# Minibinder mutations against a STAS domain-containing protein

Target, a STAS domain-containing protein: MEIRTLFDEVPYEFALEGRLDTNTAPQLEDFVGDLYAQAVSDIVVDMKKCDFVSSAGLRVIVAMQKRASSSNGSLVFRHVQDEVMDVFQMTGFDKILTFV

Starting minibinder: SKEEEEEEEKLFKELLDALYNSKSEEEREEKLSKVFESYKDEEVVVKAVARVILYLLDGDKDGIKLGSQLMKVFKMMYPDNPAEYVKELMELLQ

Here is the predicted structure of the unmutated complex.
């Protein structure tokens, strides 16, 4: 899975490219952990090229949402593919997460 | 409690059986409805449903379809519990 920075100011925007699964979830977790250590609080995630999210991926996304809520920041998802949106809808996270 | 854990496990297994051992979408929905009718403790139901959804999520491509059907029946029979379900699922993901 590739994580590619699209905009590195406010908001910080990056793209997820590939599958967010058990093997790649730690990569995302480490990446956003570094952003949080730099006091980044407003994040946009472009998912145009992300075609799969597992429970391990959802765990990281939930942690990101909890961090945004507790830090008075923002978390927004863009270009979520239909199959990934089905996962968010099945889990009910479509009602918690923010999409544009 | 031990009694609640035993009910959750029983319900978890009954839900999976209804999901995988039905011959049609209609039969599956009827079986799911009957399984839910035998449980009165909404907390047990919410916990079991969340566990089943996680199981289906990490299964094969049919898991999303089956999970969507489960959620359809769950929302119909427990219209006031979707917020509790989402909260339980978030806790299980931690």
């Amino acid at each position: 899975m590739e994580i590619r920075t699209l905009f590195d100011e406010v908001p910080y925007e990056f793209a997820l490219e590939g599958r967010l699964d058990t093997n790649t979830a730690p990569q995302l977790e480490d990446f956003v952990g570094d952003l949080y250590a730099q006091a980044v609080s407003d994040i946009v995630v472009d998912m145009k090229k992300c075609d799969f999210v597992s429970s391990a991926g959802l765990r990281v996304i939930v942690a990101m949402q909890k961090r945004a809520s507790s830090s008075n920041g923002s978390l927004v998802f863009r270009h979520v593919q239909d199959e990934v949106m089905d996962v968010f809808q099945m889990t009910g996270f479509d009602k918690i997460l923010t999409f544009v | 409690s031990k009694e609640e854990e035993e009910e959750e496990e029983k319900l978890f297994k009954e839900l999976l059986d209804a999901l995988y051992n039905s011959k049609s979408e209609e039969e599956r929905e009827e079986k799911l409805s009957k399984v839910f009718e035998s449980y009165k403790d909404e907390e047990v139901v919410v916990k079991a449903v969340a566990r089943v959804i996680l199981y289906l999520l990490d299964g094969d491509k049919d898991g999303i379809k089956l999970g969507s059907q489960l959620m359809k029946v769950f929302k119909m029979m427990y219209p006031d519990n979707p917020a509790e379900y989402v909260k339980e699922l978030m806790e299980l993901l931690q």

All structures and binding effects described here are computed predictions, not measurements.

## Round 1: L57S, D58L, I64L, G67M

In the starting binder, L57 packs against target S55, L58, V87 and M90, and D58 hydrogen-bonds to target S55. Binder I64 touches target D86, V87 and M90, while G67 grazes that methionine.

Together, these mutations sharply decrease predicted affinity. The variant cannot be placed reliably on the target. Losing both a nonpolar side chain and a hydrogen-bonding one may contribute, but the effects cannot be separated. The starting design remains the parent, the best design so far.

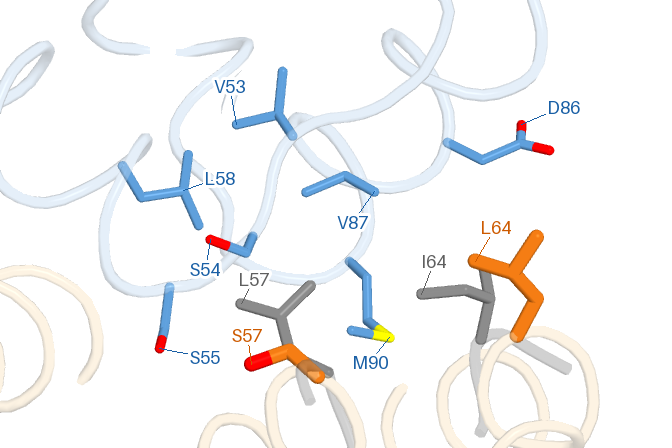
L57S and I64L, laid onto the parent's pose near target S55, L58, V87 and M90, with old side chains gray, new ones orange and target residues blue. These views use one predicted model apiece and draw its polar contacts as dashes; the discussion ignores those that don't recur across predictions.

## Round 2: M71Y

Binder M71, in helix 4, rests against target M90. If M71Y is introduced, binding is predicted to improve.

The tyrosine keeps that contact and adds target Q89, probably because its ring offers a broader packing surface. Elsewhere, binder I64 gains target E83 and binder M90 loses target K66. This variant becomes the parent.

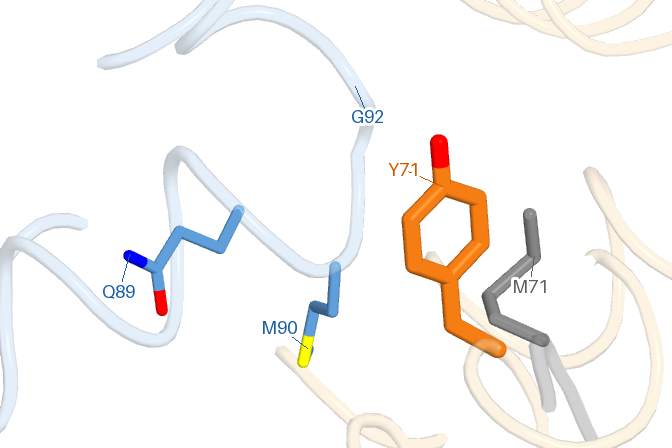
M71Y beside target Q89, M90 and G92.

## Round 3: L57I, Y71F, Y85V, L89F

In the parent, L57 touches target S54, S55, L58, V87 and M90, and Y71 touches target Q89 and M90. Binder Y85 hydrogen-bonds to the backbone of target M90 and packs against it and T91. Binder L89 meets target T91 and F93.

The predicted binding outlook for this set is negative. F71 and F89 keep their predecessors' partners, but I57 gives up target S55 and L58, and V85 makes no lasting contact. The lost tyrosine hydrogen bond is a plausible cause, though it is not tested alone. The parent stays.

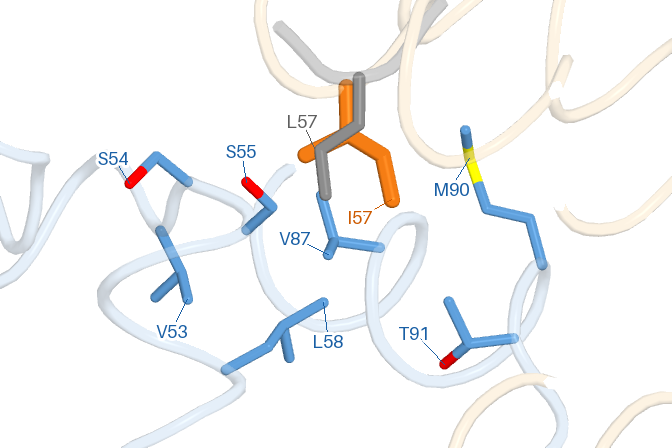
L57I among target S54, S55, L58, V87 and M90.

## Round 4: L11M, L57I, I64V, M90L

Binder L11 has no steady target contact, while L57 spans target S54, S55, L58, V87 and M90. Binder I64 touches target E83, V87 and M90, and binder M90 meets target V62 and F93.

These mutations leave the binder's modelled hold about as it was. M11 stays off the interface, I57 again drops target S55 and L58, V64 keeps only target V87, and L90 retains both partners. Binder L93 also loses target R59. These positions seem to tolerate similar nonpolar residues, although gains and losses could be cancelling. None of the mutations is kept.

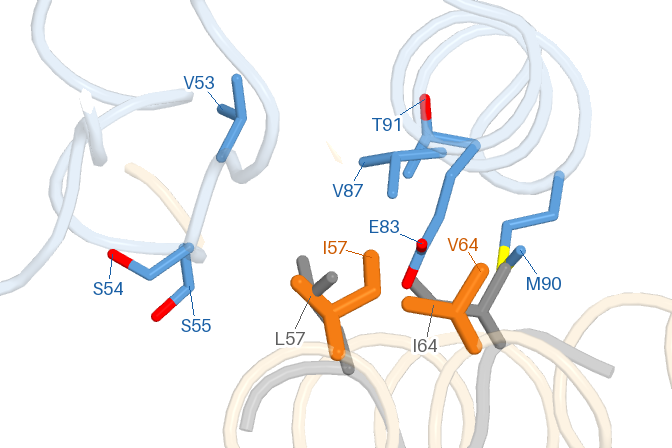
L57I and I64V near target S54, E83, V87 and M90.

## Round 5: I53L

Binder I53, in helix 3, packs against target M90. With I53L, predicted binding worsens greatly.

Leucine still touches that methionine, and binder M90 even regains target K66, so the contacts do not explain the drop. Isoleucine branches closer to the backbone, a shape that may fit better here. The parent keeps I53.

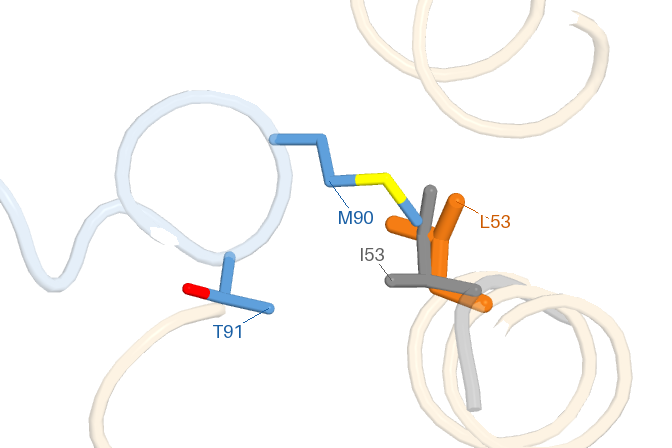
I53L next to target M90 and T91.

## Round 6: I53M, G63V, V86Y, Q94Y

Binder I53 lies against target M90, which G63 only brushes. Binder V86 contacts target G92, F93 and I96, and the terminal Q94 grazes target R59.

The computed effect on binding is strongly negative, and no dependable complex emerges. Larger side chains at 63 and 86 may crowd the interface, but replacing I53 could also be responsible. The parent is unchanged.

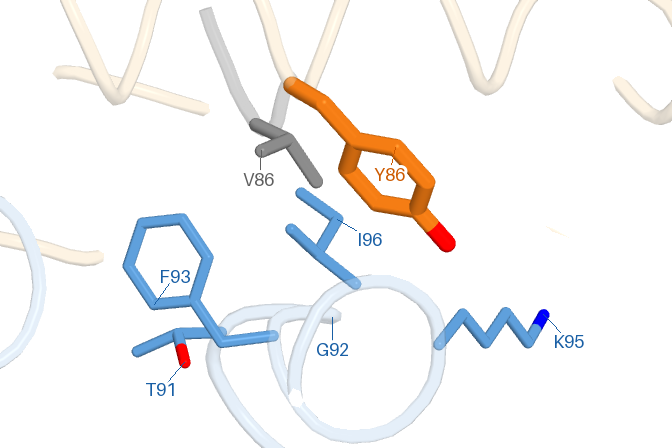
V86Y near target G92, F93 and I96.

## Round 7: E30A, V52A, L57I, M90I

Binder E30 and V52 make no lasting target contact. Binder L57 touches target S54, S55, L58, V87 and M90, and binder M90 sits against target V62 and F93.

This combination increases the binder's predicted affinity. Neither alanine engages the target, I57 keeps target S54, V87 and M90, and I90 has the same partners as the methionine. Less flexible isoleucines might fit more snugly, and alanine favors helices, but the contacts reveal no clear cause and no mutation can take the credit. All four pass into the new parent.

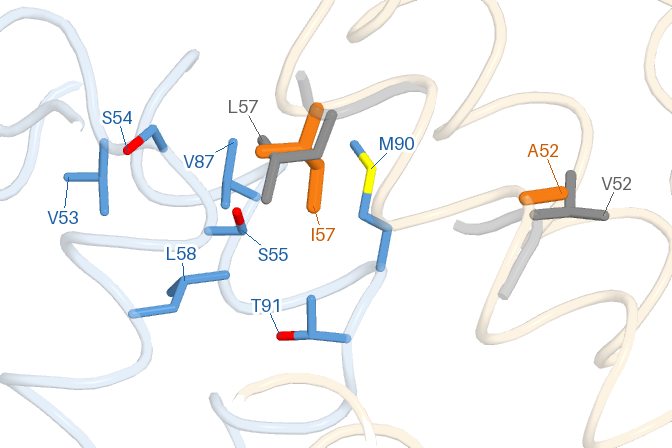
L57I and V52A, shown with target S54, S55, V87 and M90.

## Round 8: I57Y

Binder I57 contacts target S54, V87 and M90. If I57Y is introduced, binding is expected to weaken severely.

Tyrosine adds packing against target S55 and L58 and hydrogen-bonds to the backbone of target S54 and S55. However, binder I64 loses a contact with target F52, and binder L93 loses target R59. The ring may be too bulky to fit without disturbing its neighbors. I57 stays.

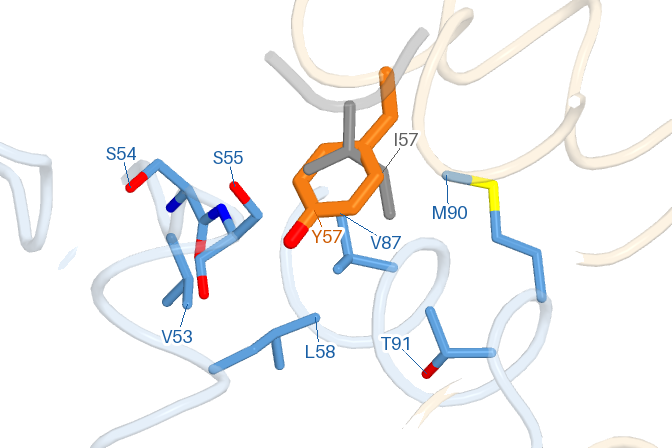
I57Y among target S54, S55, L58, V87 and M90.

## Round 9: L93Q

Binder L93, at the end of helix 5, packs against target S55, L58, R59 and F93. The predicted outlook for L93Q is strongly negative.

Glutamine hydrogen-bonds to the backbone of target S55, and its own backbone bonds to target R59, but it packs only against R59. A polar amide probably pays a penalty for shedding water beside target L58 and F93. The parent keeps its leucine.

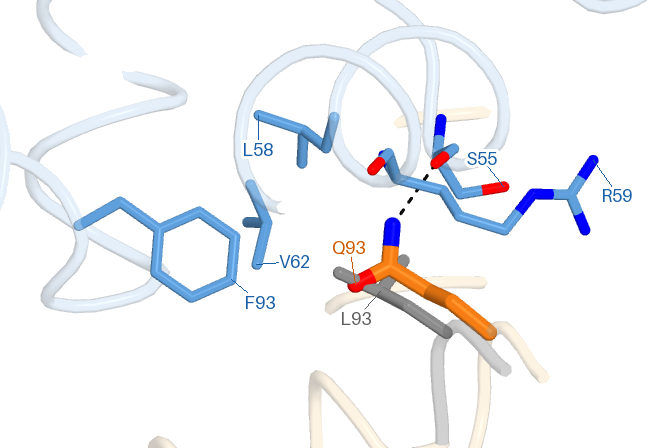
L93Q beside target S55, L58, R59 and F93.

## Round 10: L54I, I64D, I90Y, Q94S

Binder L54 lightly touches target S55 and L58, and Q94 grazes target K66. Binder I64 packs against target F52, E83, V87 and M90, and I90 against target V62 and F93.

The set leaves the modelled hold much looser, with no trustworthy binding arrangement. An aspartate among nonpolar residues and near target E83 is one suspect, and the bulk of Y90 is another. The parent stands.

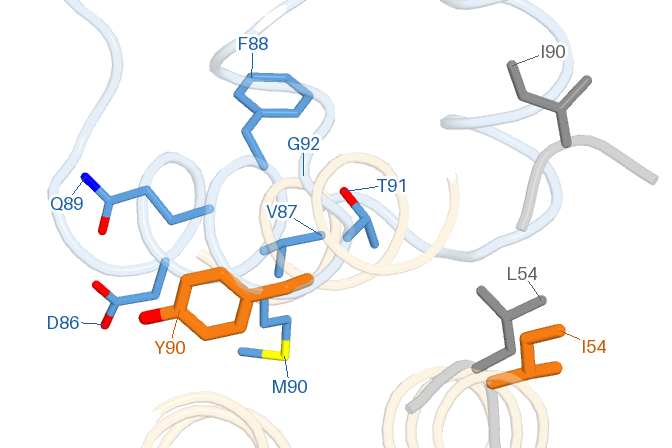
L54I and I90Y, laid onto the parent's pose, with target V87, F88, M90 and T91.

## Round 11: L93V

The parent's L93 reaches target S55, L58, R59 and F93. With L93V, predicted binding holds about steady.

Valine packs only against target R59, while binder Y71 gains a hydrogen bond to the backbone of target Q89. Glutamine loses the same packing at far greater cost, which suggests that nonpolar character matters more here than reach. The parent retains L93.

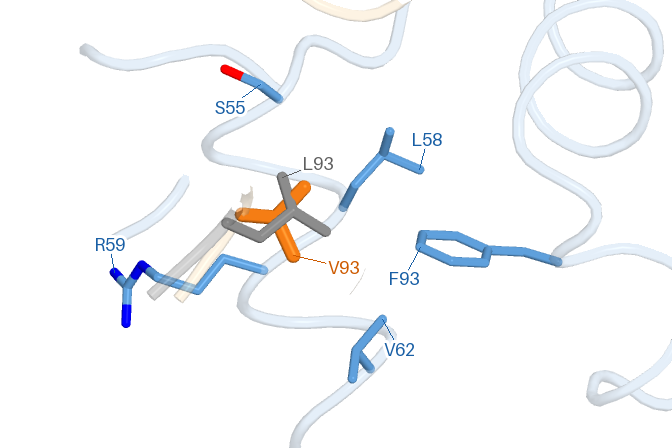
L93V near target S55, L58, R59 and F93.

## Round 12: V86A

Binder V86, in helix 5, sits against target G92 and F93. The effect of V86A on predicted binding is negative.

Alanine only skims target T91, G92 and F93. Removing valine's two methyl groups likely leaves a gap against this surface, so V86 stays.

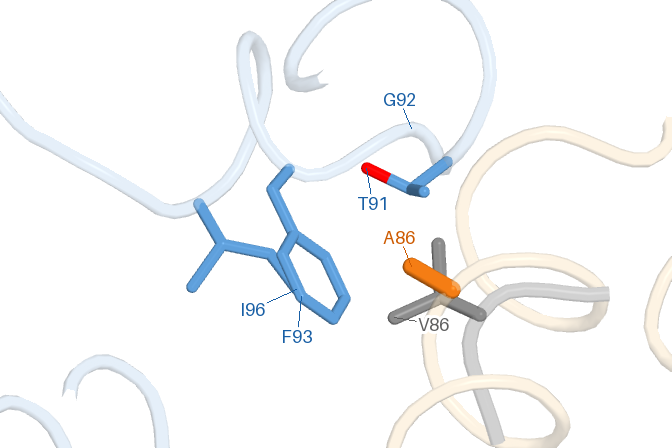
V86A facing target T91, G92 and F93.

## Round 13: L54N, D58T, V86W, Q94R

Binder L54 brushes target S55 and L58, while D58 packs against target S55 and hydrogen-bonds to its side chain and backbone. Binder V86 contacts target G92 and F93, and Q94 lies at the edge of target K66.

These mutations greatly decrease predicted affinity, and the binder's placement becomes uncertain. Tryptophan may overfill the valine's space, and threonine may not reproduce the aspartate's bonds, but neither idea is tested separately. Nothing is carried forward.

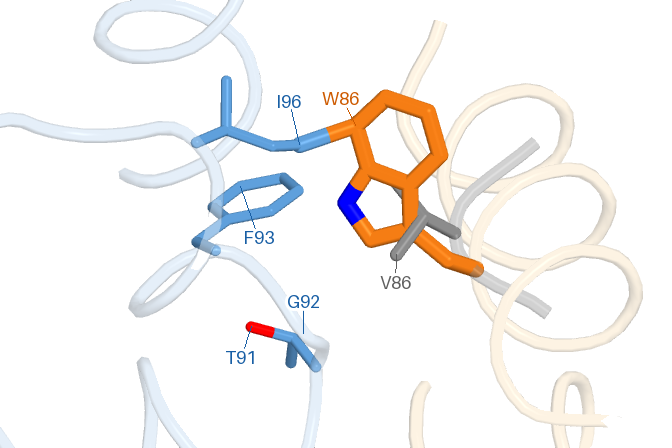
V86W near target G92, F93 and I96.

## Round 14: I90H

Binder I90 lies against target V62 and F93. If I90H is introduced, modelled binding weakens.

Histidine keeps target F93 and hydrogen-bonds to the backbone of target T91, but loses target V62. Binder I57, Y71 and Y85 lose target S54, Q89 and T91 respectively, although binder L93 gains a backbone hydrogen bond to target R59. The polar ring probably suits this greasy patch less well than an aliphatic chain. I90 remains.

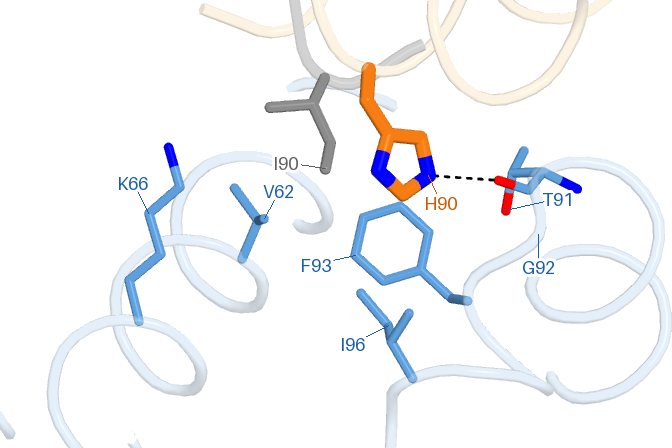
I90H with target V62, T91 and F93.

## Round 15: I57Y, I64L, L89N, L93F

Binder I57 and I64 share target V87 and M90, with I57 also touching target S54, and I64 target F52 and E83. Binder L89 meets target T91 and F93, and L93 meets target S55, L58, R59 and F93.

The computed binding outlook is strongly negative, and the variant finds no convincing position on the target. I57Y, costly alone in round 8, may be enough to explain this, so little can be inferred about the others. The parent is retained.

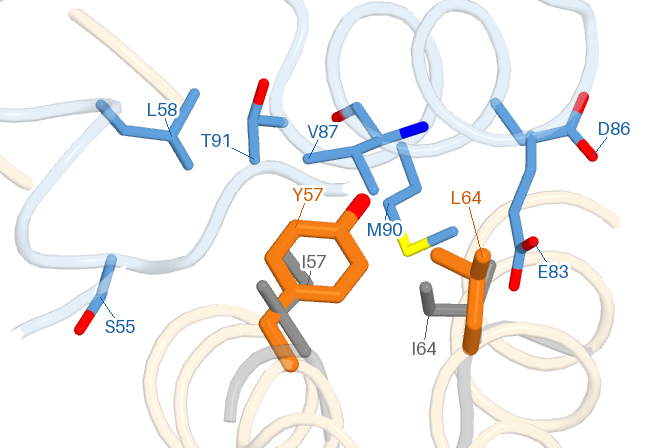
I57Y and I64L, laid onto the parent's pose near target S55, E83, V87 and M90.

## Round 16: I53Y, K61R, Y71L, L93I

Binder I53 and Y71 both contact target M90, and Y71 also touches target Q89. Binder K61 grazes target E83, while L93 packs against target S55, L58, R59 and F93.

These mutations leave the predicted hold far looser, without a reliable model of the complex. Altering two residues around target M90, each sensitive to change in earlier rounds, is a possible cause. The parent is unchanged.

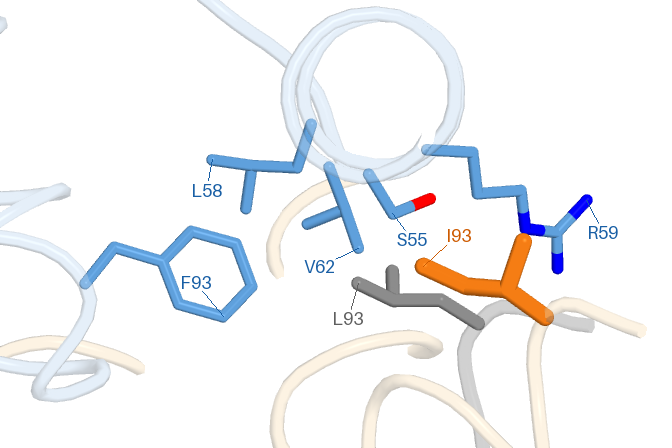
L93I beside target S55, L58, R59 and F93.

## Round 17: I53L, K61R, S68Q, L89I

Binder I53 rests on target M90, and L89 on target T91 and F93. Binder K61 makes marginal contact with target E83, as does S68 with target D86 and M90.

With this set, predicted binding worsens. Q68 packs against and hydrogen-bonds to target D86, binder Y71 bonds to the backbone of target Q89, and I89 keeps both partners. R61 remains marginal, L53 now only grazes target M90, and binder V86 loses target F93. Given round 5, I53L is a likely contributor. The parent stays.

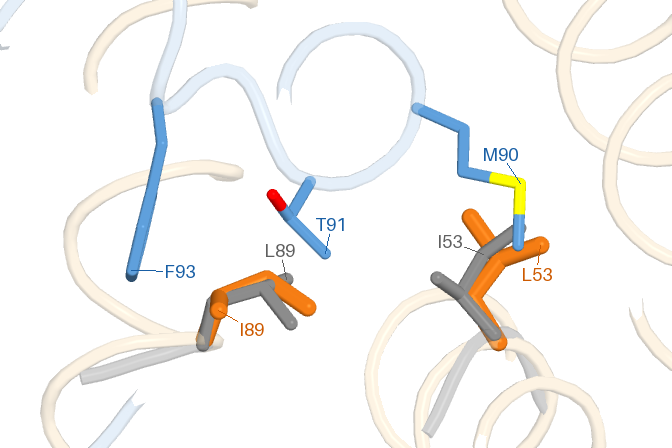
L89I and I53L near target M90, T91 and F93.

## The resulting design

The best design overall comes from round 7 and carries E30A, V52A, L57I, M71Y and M90I. Its interface is modelled with confidence, and its predicted binding is far better than the starting binder's.

Final sequence: SKEEEEEEEKLFKELLDALYNSKSEEEREAKLSKVFESYKDEEVVVKAVARAILYLIDGDKDGIKLGSQLYKVFKMMYPDNPAEYVKELIELLQ

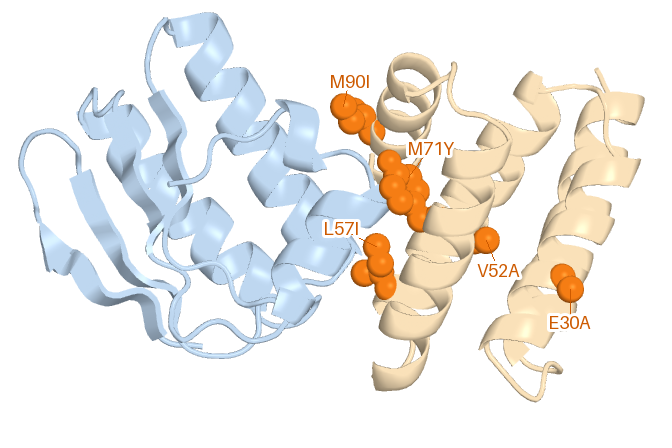
The whole final complex, with the target pale blue, the binder pale orange and side chains that differ from the start as orange spheres.

## What this target wants from a binder

The predictions favor a mostly nonpolar interface around target M90 and F93. Binder I53, I57, I64 and Y71 surround the methionine. They favor isoleucine specifically at 53, medium aliphatic residues at 57 and 64, and tyrosine over methionine at 71.

Binder V86, L89, I90 and L93 cover target F93 and its neighbors. Valine does better than alanine at 86, aliphatic side chains suit 90, and either leucine or valine serves at 93. Binder D58 and Y85 supply hydrogen bonds to target S55 and the backbone of target M90. Both look worth keeping, though neither is mutated alone.

The predictions disfavor leucine at 53, tyrosine at 57, histidine at 90 and glutamine at 93, and more tentatively large rings at 86 or a negative charge at 64. On this surface, they favor well-fitting nonpolar side chains over extra hydrogen bonds gained by adding bulk or polarity.